A nanobody against the plant protein BOLA2

The starting design was a 126-residue nanobody set against BOLA2 from flowering plants (Mesangiospermae), with all three of its CDR loops touching the target. All structures and changes in binding described here came from computation, not measurement. Numbering is sequential along each chain.

Target sequence: MGVTKEQVESSLTSKLKPSHLEVTDTSGGCGASFVVEIVSEQFEGKRLLERHRLVNAALEEEMKEIHALSIKKAITPEQWKQQQESVEPKSEA

Starting nanobody: QVQLVESGGGSVQAGGSLRLSCAASGNTDNFYYYGWFRQAPGKEREGVAALYELDGKTYYADSVKGRFTVSLDNAKNTVYLQMNSLKPEDTALYYCAASDDNDLELFWGGSGGIYWGQGTQVTVSA

Structure prediction before any mutation:
């Protein structure tokens, strides 16, 4: 049996204290691969590579059992707000 | 607010060179891909070059390989396109693009979480 989605969520929540977190098991529920979207103030002032390192470090134990981890987004709350504004419909107004 | 501002376009004779610049401003440290697209009159917009921020790997359309080079200056948040050995068929409006989506196929297809510049014209005369 692989790592549960809840284990991944718990570790990320404990270590990175996200304001938004989505974890998806992409292995059909087998716990072999996951995709993560994470919003945390701890990413403030850090480049993407360092943000990815923080996520991987938070999941150090889980990474021993899973085959793949994909980080779809690793952003700050301010960047999350920015994305909400940039996806607003653009119309001729 | 994210802004991408292109510069460096212009007119040049075939065989010449141009260097395009794109300054990214605003909250920009979440972009996985930077790149350039172009659109000639009456044609679909096409990908020209892409760069992955995490490892610096670059990708090119077959039509520009060996002639164009994309690069990124992280300190200035500026992406460049060096265009050498220019041909009349390179004439197009060139767009800077950046994506906050960690997916090359989405970026190269011109979709996903892409921000676009206004475009800069490149005209290559015979």
């Amino acid at each position: 049996m692989g790592v549960t989605k809840e284990q991944v969520e718990s570790s990320l929540t404990s270590k990175l204290k996200p304001s938004h977190l989505e974890v998806t098991d992409t292995s059909g529920g087998c716990g072999a691969s996951f995709v993560v979207e994470i919003v945390s103030e701890q990413f403030e002032g850090k480049r993407l590579l360092e943000r990815h390192r923080l996520v991987n470090a938070a999941l150090e134990e889980e990474m021993k059992e899973i085959h793949a981890l994909s980080i779809k987004k690793a952003i700050t709350p301010e960047q999350w707000k920015q994305q909400q504004e940039s996806v607003e419909p653009k119309s001729e107004a | 607010q994210v802004q991408l501002v292109e510069s460096g376009g212009g007119s040049v004779q075939a065989g010449g060179s141009l260097r395009l610049s794109c300054a990214a401003s605003g909250n920009t440290d979440n972009f996985y891909y930077y790149g350039w697209f172009r659109q000639a009159p009456g044609k679909e917009r096409e990908g020209v070059a892409a760069l992955y921020e995490l490892d610096g790997k670059t990708y090119y359309a077959d039509s520009v390989k060996g002639r164009f080079t994309v690069s990124l200056d992280n300190a200035k948040n500026t992406v460049y396109l060096q265009m050498n050995s220019l041909k009349p068929e390179d004439t197009a409006l060139y767009y800077c693009a950046a994506s906050d989506d960690n997916d090359l196929e989405l970026f190269w297809g011109g979709s996903g979480g892409i921000y676009w510049g206004q475009g800069t014209q490149v005209t290559v005369s015979a």

In CDR1, Tyr32 lay against target Leu48 and His52 and hydrogen-bonded to the histidine, Asp29 formed a salt bridge with target Arg51, and Asn27, Asp29 and Asn30 gathered around target Gln79. Leu54 of CDR2 met target Leu48 and Leu49. In CDR3, Asp100 paired with target Lys73, while Asn102 hydrogen-bonded to the backbone of target Ile71 and Tyr115 to target Ser86. This design was the initial baseline.

Tyr32Arg was predicted to impair binding severely. The mutant could not be placed reliably, so its contacts were unknown. A flexible cation was probably a poor substitute for a ring that had both covered target Leu48 and bonded to His52.

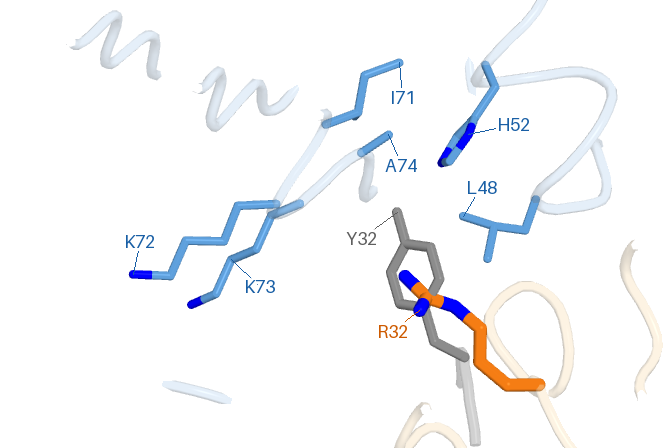
Tyr32Arg, with the old side chain in gray, the new one in orange, and target residues including Leu48 and His52 in blue. Each close-up shows one of several predicted models, with close polar atoms joined by dashes; some don't hold up in repeat predictions, and the text doesn't count them.

Phe31Pro brought a large predicted loss. The phenylalanine had only grazed target Leu48, yet the mutant had no dependable binding position. Proline restricts the backbone and may have distorted the loop carrying binder Tyr32.

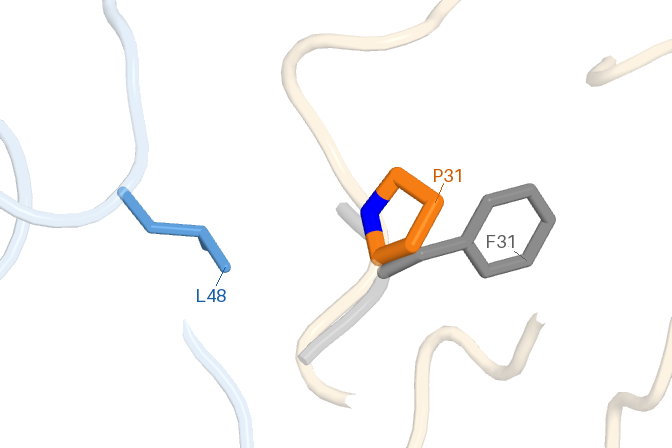
Phe31Pro beside target Leu48.

Asp29Glu/Tyr32Lys/Leu54Tyr underperformed badly in silico. It lengthened the acid paired with target Arg51, replaced the ring at target His52 with a cation, and added bulk at target Leu48 and Leu49. No clear arrangement emerged, and no single mutation could be blamed.

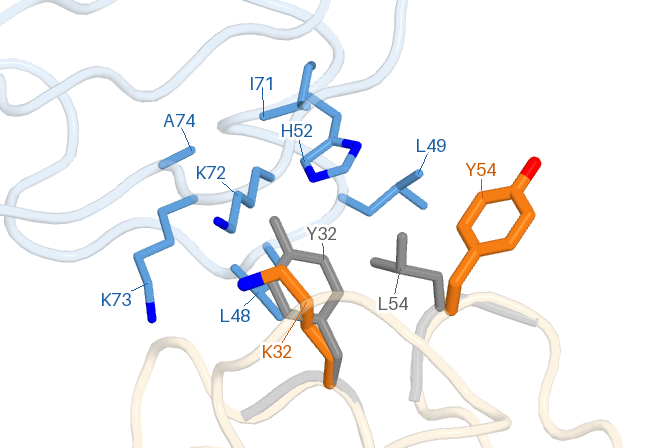
Leu54Tyr and Tyr32Lys, overlaid on the earlier design's pose, near target Leu48, Leu49 and His52.

Phe31Tyr was computed to be unfavorable. Adding just a hydroxyl left the binder's placement uncertain, a result that the original faint contact with target Leu48 did not explain.

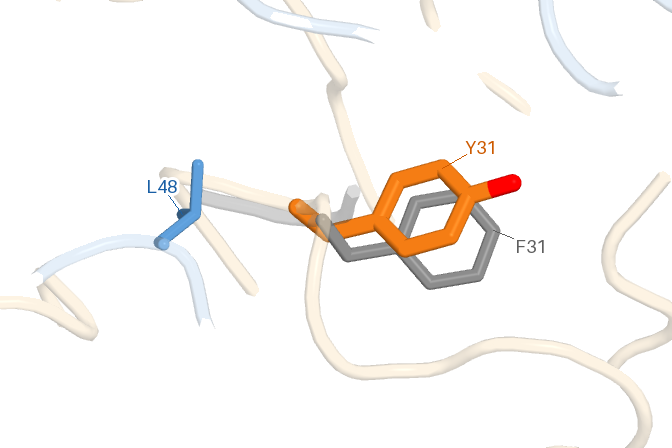
Phe31Tyr next to target Leu48.

Tyr115Asn was predicted to be harmless but no help, and the baseline stood. Asparagine kept no steady target contact, suggesting that the tyrosine's hydrogen bond and packing with target Ser86 were dispensable. Elsewhere, binder Leu54 gained contact with target His52, and binder Val2 lost its packing against target Gln82.

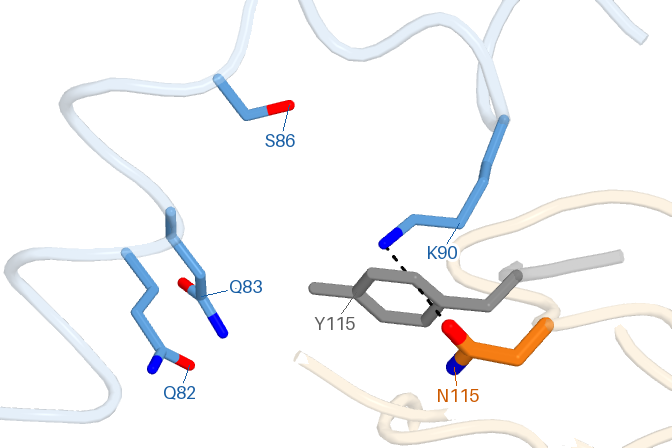
Tyr115Asn with target Gln82, Gln83, Ser86 and Lys90.

For Asp29Gln/Tyr32Val/Leu54Thr, the predicted loss was large. The mutations removed the charge facing target Arg51 and shortened the side chains covering target Leu48, Leu49 and His52. Poorer coverage of that helix was a plausible cause, though the new contacts could not be established.

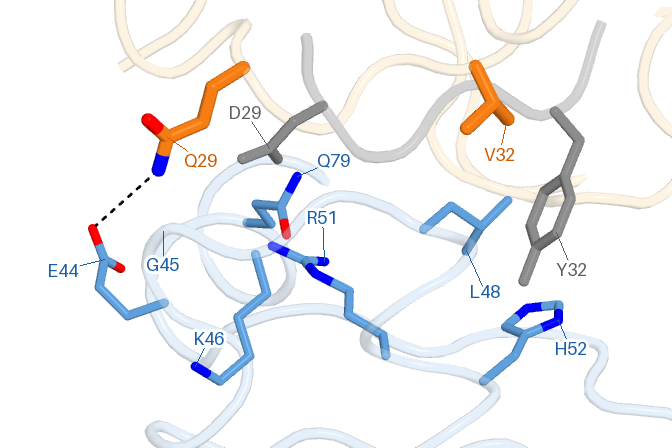
Tyr32Val and Asp29Gln near target Leu48, Arg51, His52 and Gln79.

Asp100Ile was computed to be neutral and was not kept. Isoleucine still rested against target Gln83 but gave up the hydrogen bond to it and the salt bridge to target Lys73, amid some shifts in contacts elsewhere. Exposed ion pairs compete with water, which may explain why this one seemed to matter little.

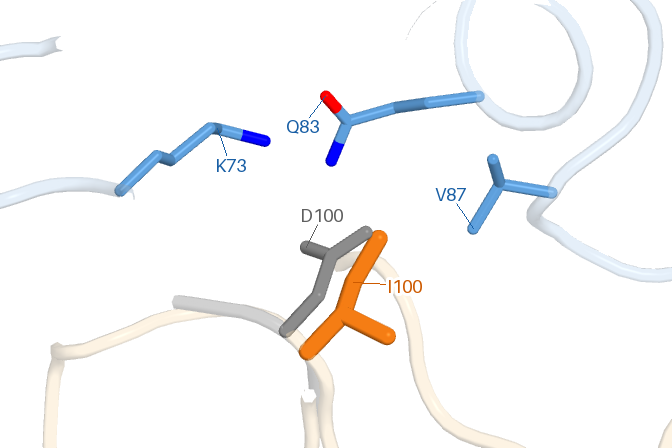
Asp100Ile among target Lys73, Gln83 and Val87.

Glu53Gln/Tyr115Leu left predicted binding about where it was, and the baseline stayed. Binder residue 53 remained at the fringe of target Leu48, while Leu115 lost target Ser86 and only brushed Gln82. Binder Asn27 let go of target Gln79, perhaps offset by new contacts such as binder Asp100 against target Ile75.

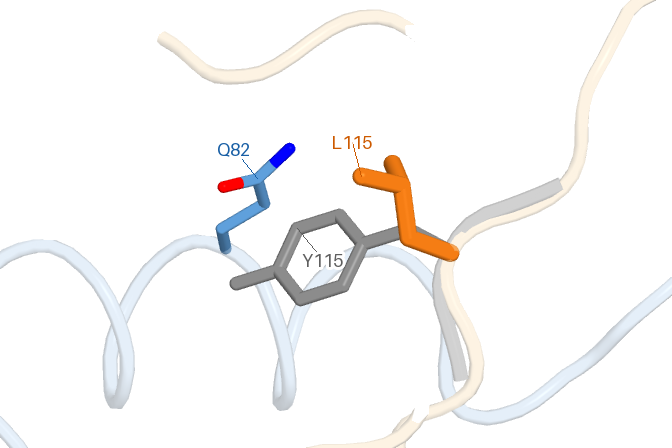
Tyr115Leu near target Gln82, with the old binder overlaid on the new pose.

Asp101Gly/Asn102Glu was predicted to be very harmful. Asp101 had scarcely reached target Lys72, but Asn102 had bonded to the backbone of target Ile71. Glutamate lacks the amide's hydrogen-bond donor and glycine loosens a loop, so either might account for the lack of a well-defined complex.

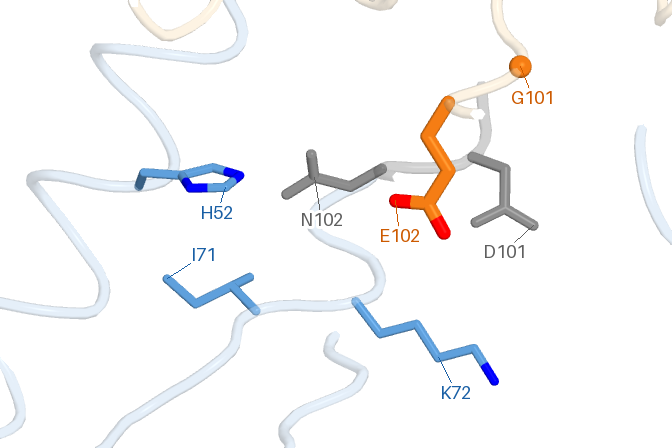
Asn102Glu and Asp101Gly by target His52, Ile71 and Lys72.

Tyr32Phe/Leu54Met was computed to be strongly unfavorable. Both mutations were conservative, yet the binding geometry became unreliable. The missing hydroxyl for target His52 may have mattered, as may the loss of leucine's branched shape against target Leu48 and Leu49.

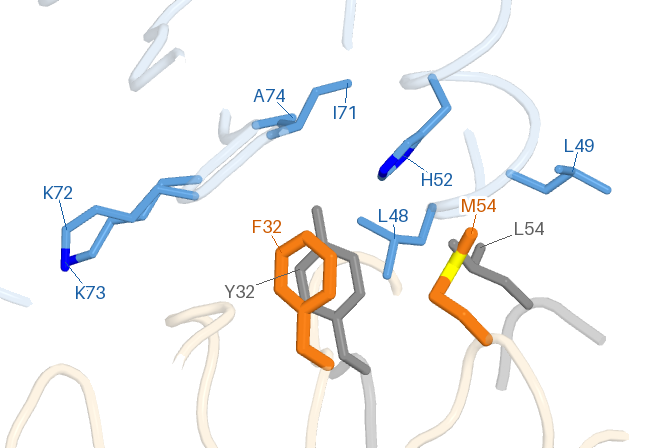
Tyr32Phe and Leu54Met facing target Leu48, Leu49 and His52.

Asp29Glu/Tyr32Met underperformed the baseline by a wide margin in silico. Its contacts could not be trusted, but methionine presumably could not reproduce the tyrosine's flat surface and bond to target His52, and the longer acid may have fitted target Arg51 less well.

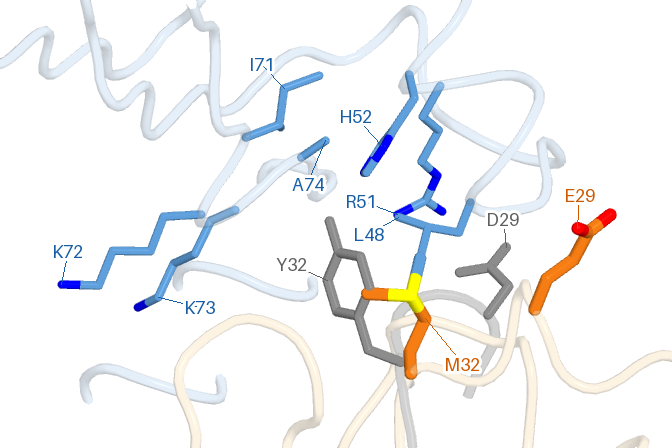
Tyr32Met and Asp29Glu with target Leu48, Arg51 and His52.

Asp29Glu/Asn30Val/Tyr115Asn was predicted to impair binding, and its orientation on the target was doubtful. Since Tyr115Asn alone had been neutral, suspicion fell on the CDR1 mutations, whose original residues had met target Arg51, Ile75 and Gln79.

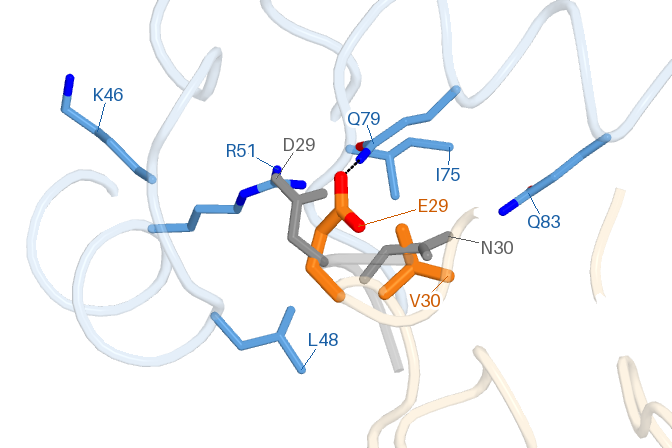
Asp29Glu and Asn30Val near target Arg51, Ile75 and Gln79.

Tyr115Phe was predicted to improve binding and became the baseline. Without its hydroxyl, the ring left target Ser86 and settled against Gln82. Neither asparagine nor leucine had packed there or brought a predicted gain, so the benefit probably came from an aromatic face lying on the glutamine, rather than simply from leaving the serine.

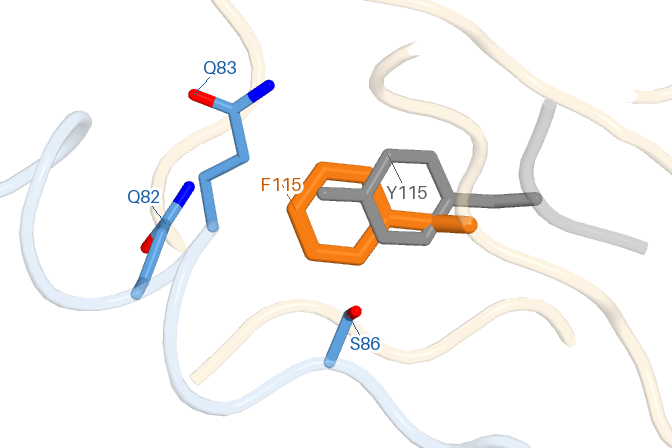
Tyr115Phe beside target Gln82, Gln83 and Ser86.

On that background, Asp101Val/Asn102Arg/Gly113Asp produced a heavy predicted loss. In the baseline, Asn102 had hydrogen-bonded to the backbones of target Ile71 and Lys72, whereas Asp101 and Gly113 made only glancing contacts. A long cation beside target Lys72 and Lys73 was a likely difficulty, but the mutations were not separated and no credible complex was obtained.

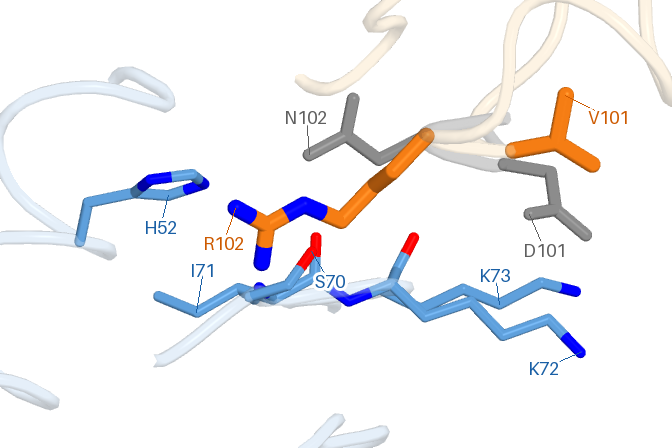
Asn102Arg and Asp101Val, overlaid on the earlier design's pose, along target Ile71, Lys72 and Lys73.

Asp101Gly alone underperformed in silico. Both residues only skimmed target Lys72 and Lys73, so direct contacts offered no explanation. Greater loop flexibility was one possibility.

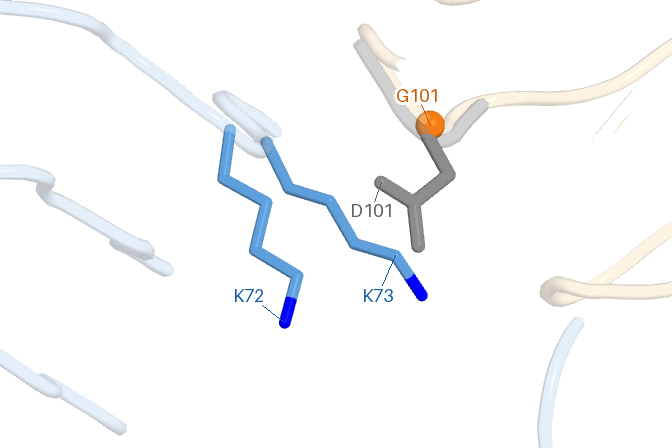
Asp101Gly near target Lys72 and Lys73.

Asn30Gly/Asp101Leu gave a large predicted gain and joined Tyr115Phe in the baseline. Leu101 packed against target Lys72, plausibly using the lysine's hydrocarbon stem. Gly30 gave up the asparagine's packing with target Ile75 and Gln79 and lay loosely near Leu48, Arg51 and Ala74.

The surrounding contacts also shifted. Binder Asp29 lost its salt bridge to target Arg51 and now bonded to target Gln79 through its own backbone. Binder Tyr32 gained a hydrogen bond to the backbone of target Ile71, and binder Glu53 closed onto target Leu48. Glycine may have let CDR1 reseat itself, although neither mutation could be credited alone.

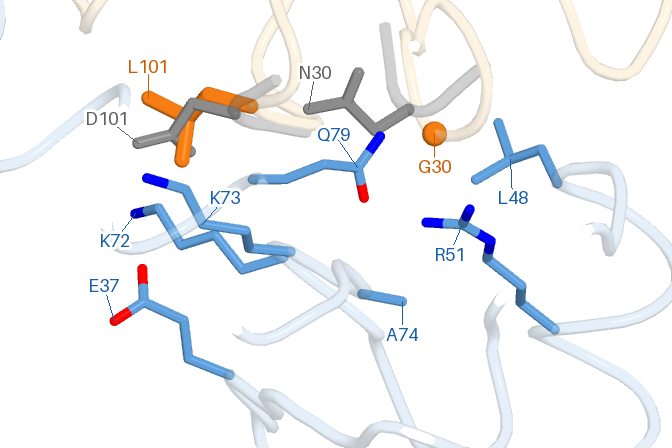
Asn30Gly and Asp101Leu with target Leu48, Arg51, Lys72, Lys73 and Gln79.

Ser99Asp/Asp100Trp/Gly113Thr outperformed that baseline in silico and was carried forward. Asp100 had lain against target Lys73 and Ile75, forming a salt bridge with the lysine; tryptophan instead spread across target Ile75, Gln79 and Gln83. Thr113 packed against target Gln83, which glycine had hardly reached, and binder Leu101 added contact with target Lys73. Binder residue 99 had no steady target contact before or after. Broader packing probably outweighed the lost ion pair, but the individual contributions were unresolved.

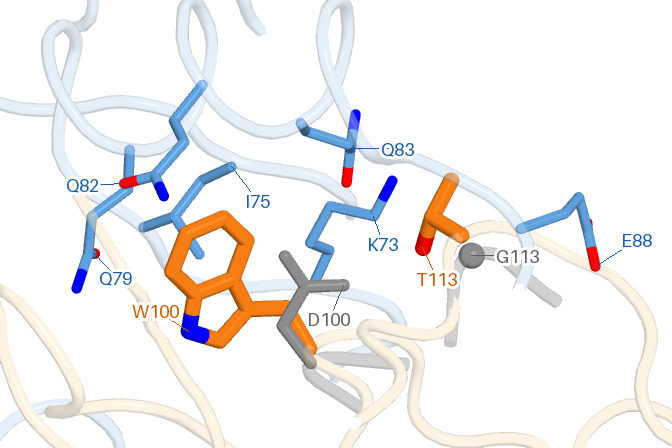
Asp100Trp and Gly113Thr among target Lys73, Ile75, Gln79 and Gln83.

The best design overall was Asn30Gly/Ser99Asp/Asp100Trp/Asp101Leu/Gly113Thr/Tyr115Phe. It far outperformed the starting nanobody in silico, and its interface was modelled with confidence.

Final sequence: QVQLVESGGGSVQAGGSLRLSCAASGNTDGFYYYGWFRQAPGKEREGVAALYELDGKTYYADSVKGRFTVSLDNAKNTVYLQMNSLKPEDTALYYCAADWLNDLELFWGGSGTIFWGQGTQVTVSA

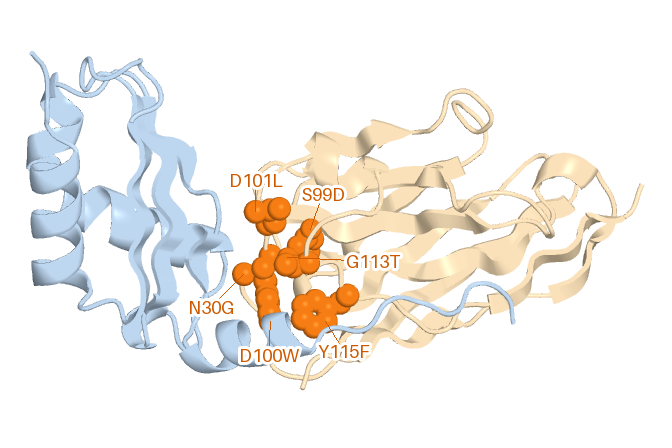
The whole final complex, with the target in pale blue, the binder in pale orange, and side chains that differ from the start as orange spheres.

The predictions favored a binder that kept Tyr32 and Leu54 over target Leu48, Leu49 and His52, combining nonpolar coverage with a hydrogen-bonding hydroxyl, and kept Phe31 alongside. At target Ile71 and Lys72 they favored the small amide of binder Asn102. Every design that replaced Tyr32, Leu54 or Asn102 suffered a large predicted loss, although only Tyr32 was mutated alone. The changes to avoid were long charged side chains at binder positions 32 and 102, proline or tyrosine at 31, and glycine at 101.

Predicted gains came with added packing in CDR3: phenylalanine at 115 against target Gln82, leucine at 101 along target Lys72 and Lys73, tryptophan at 100 over target Ile75, Gln79 and Gln83, and threonine at 113 against Gln83. Only the phenylalanine's benefit was isolated; the leucine arrived with glycine at 30, and the tryptophan and threonine with aspartate at 99. Even on this surface rich in lysine and glutamine, the predictions favored side chains that lay against those residues, and they did not require the original salt bridges to target Arg51 and Lys73.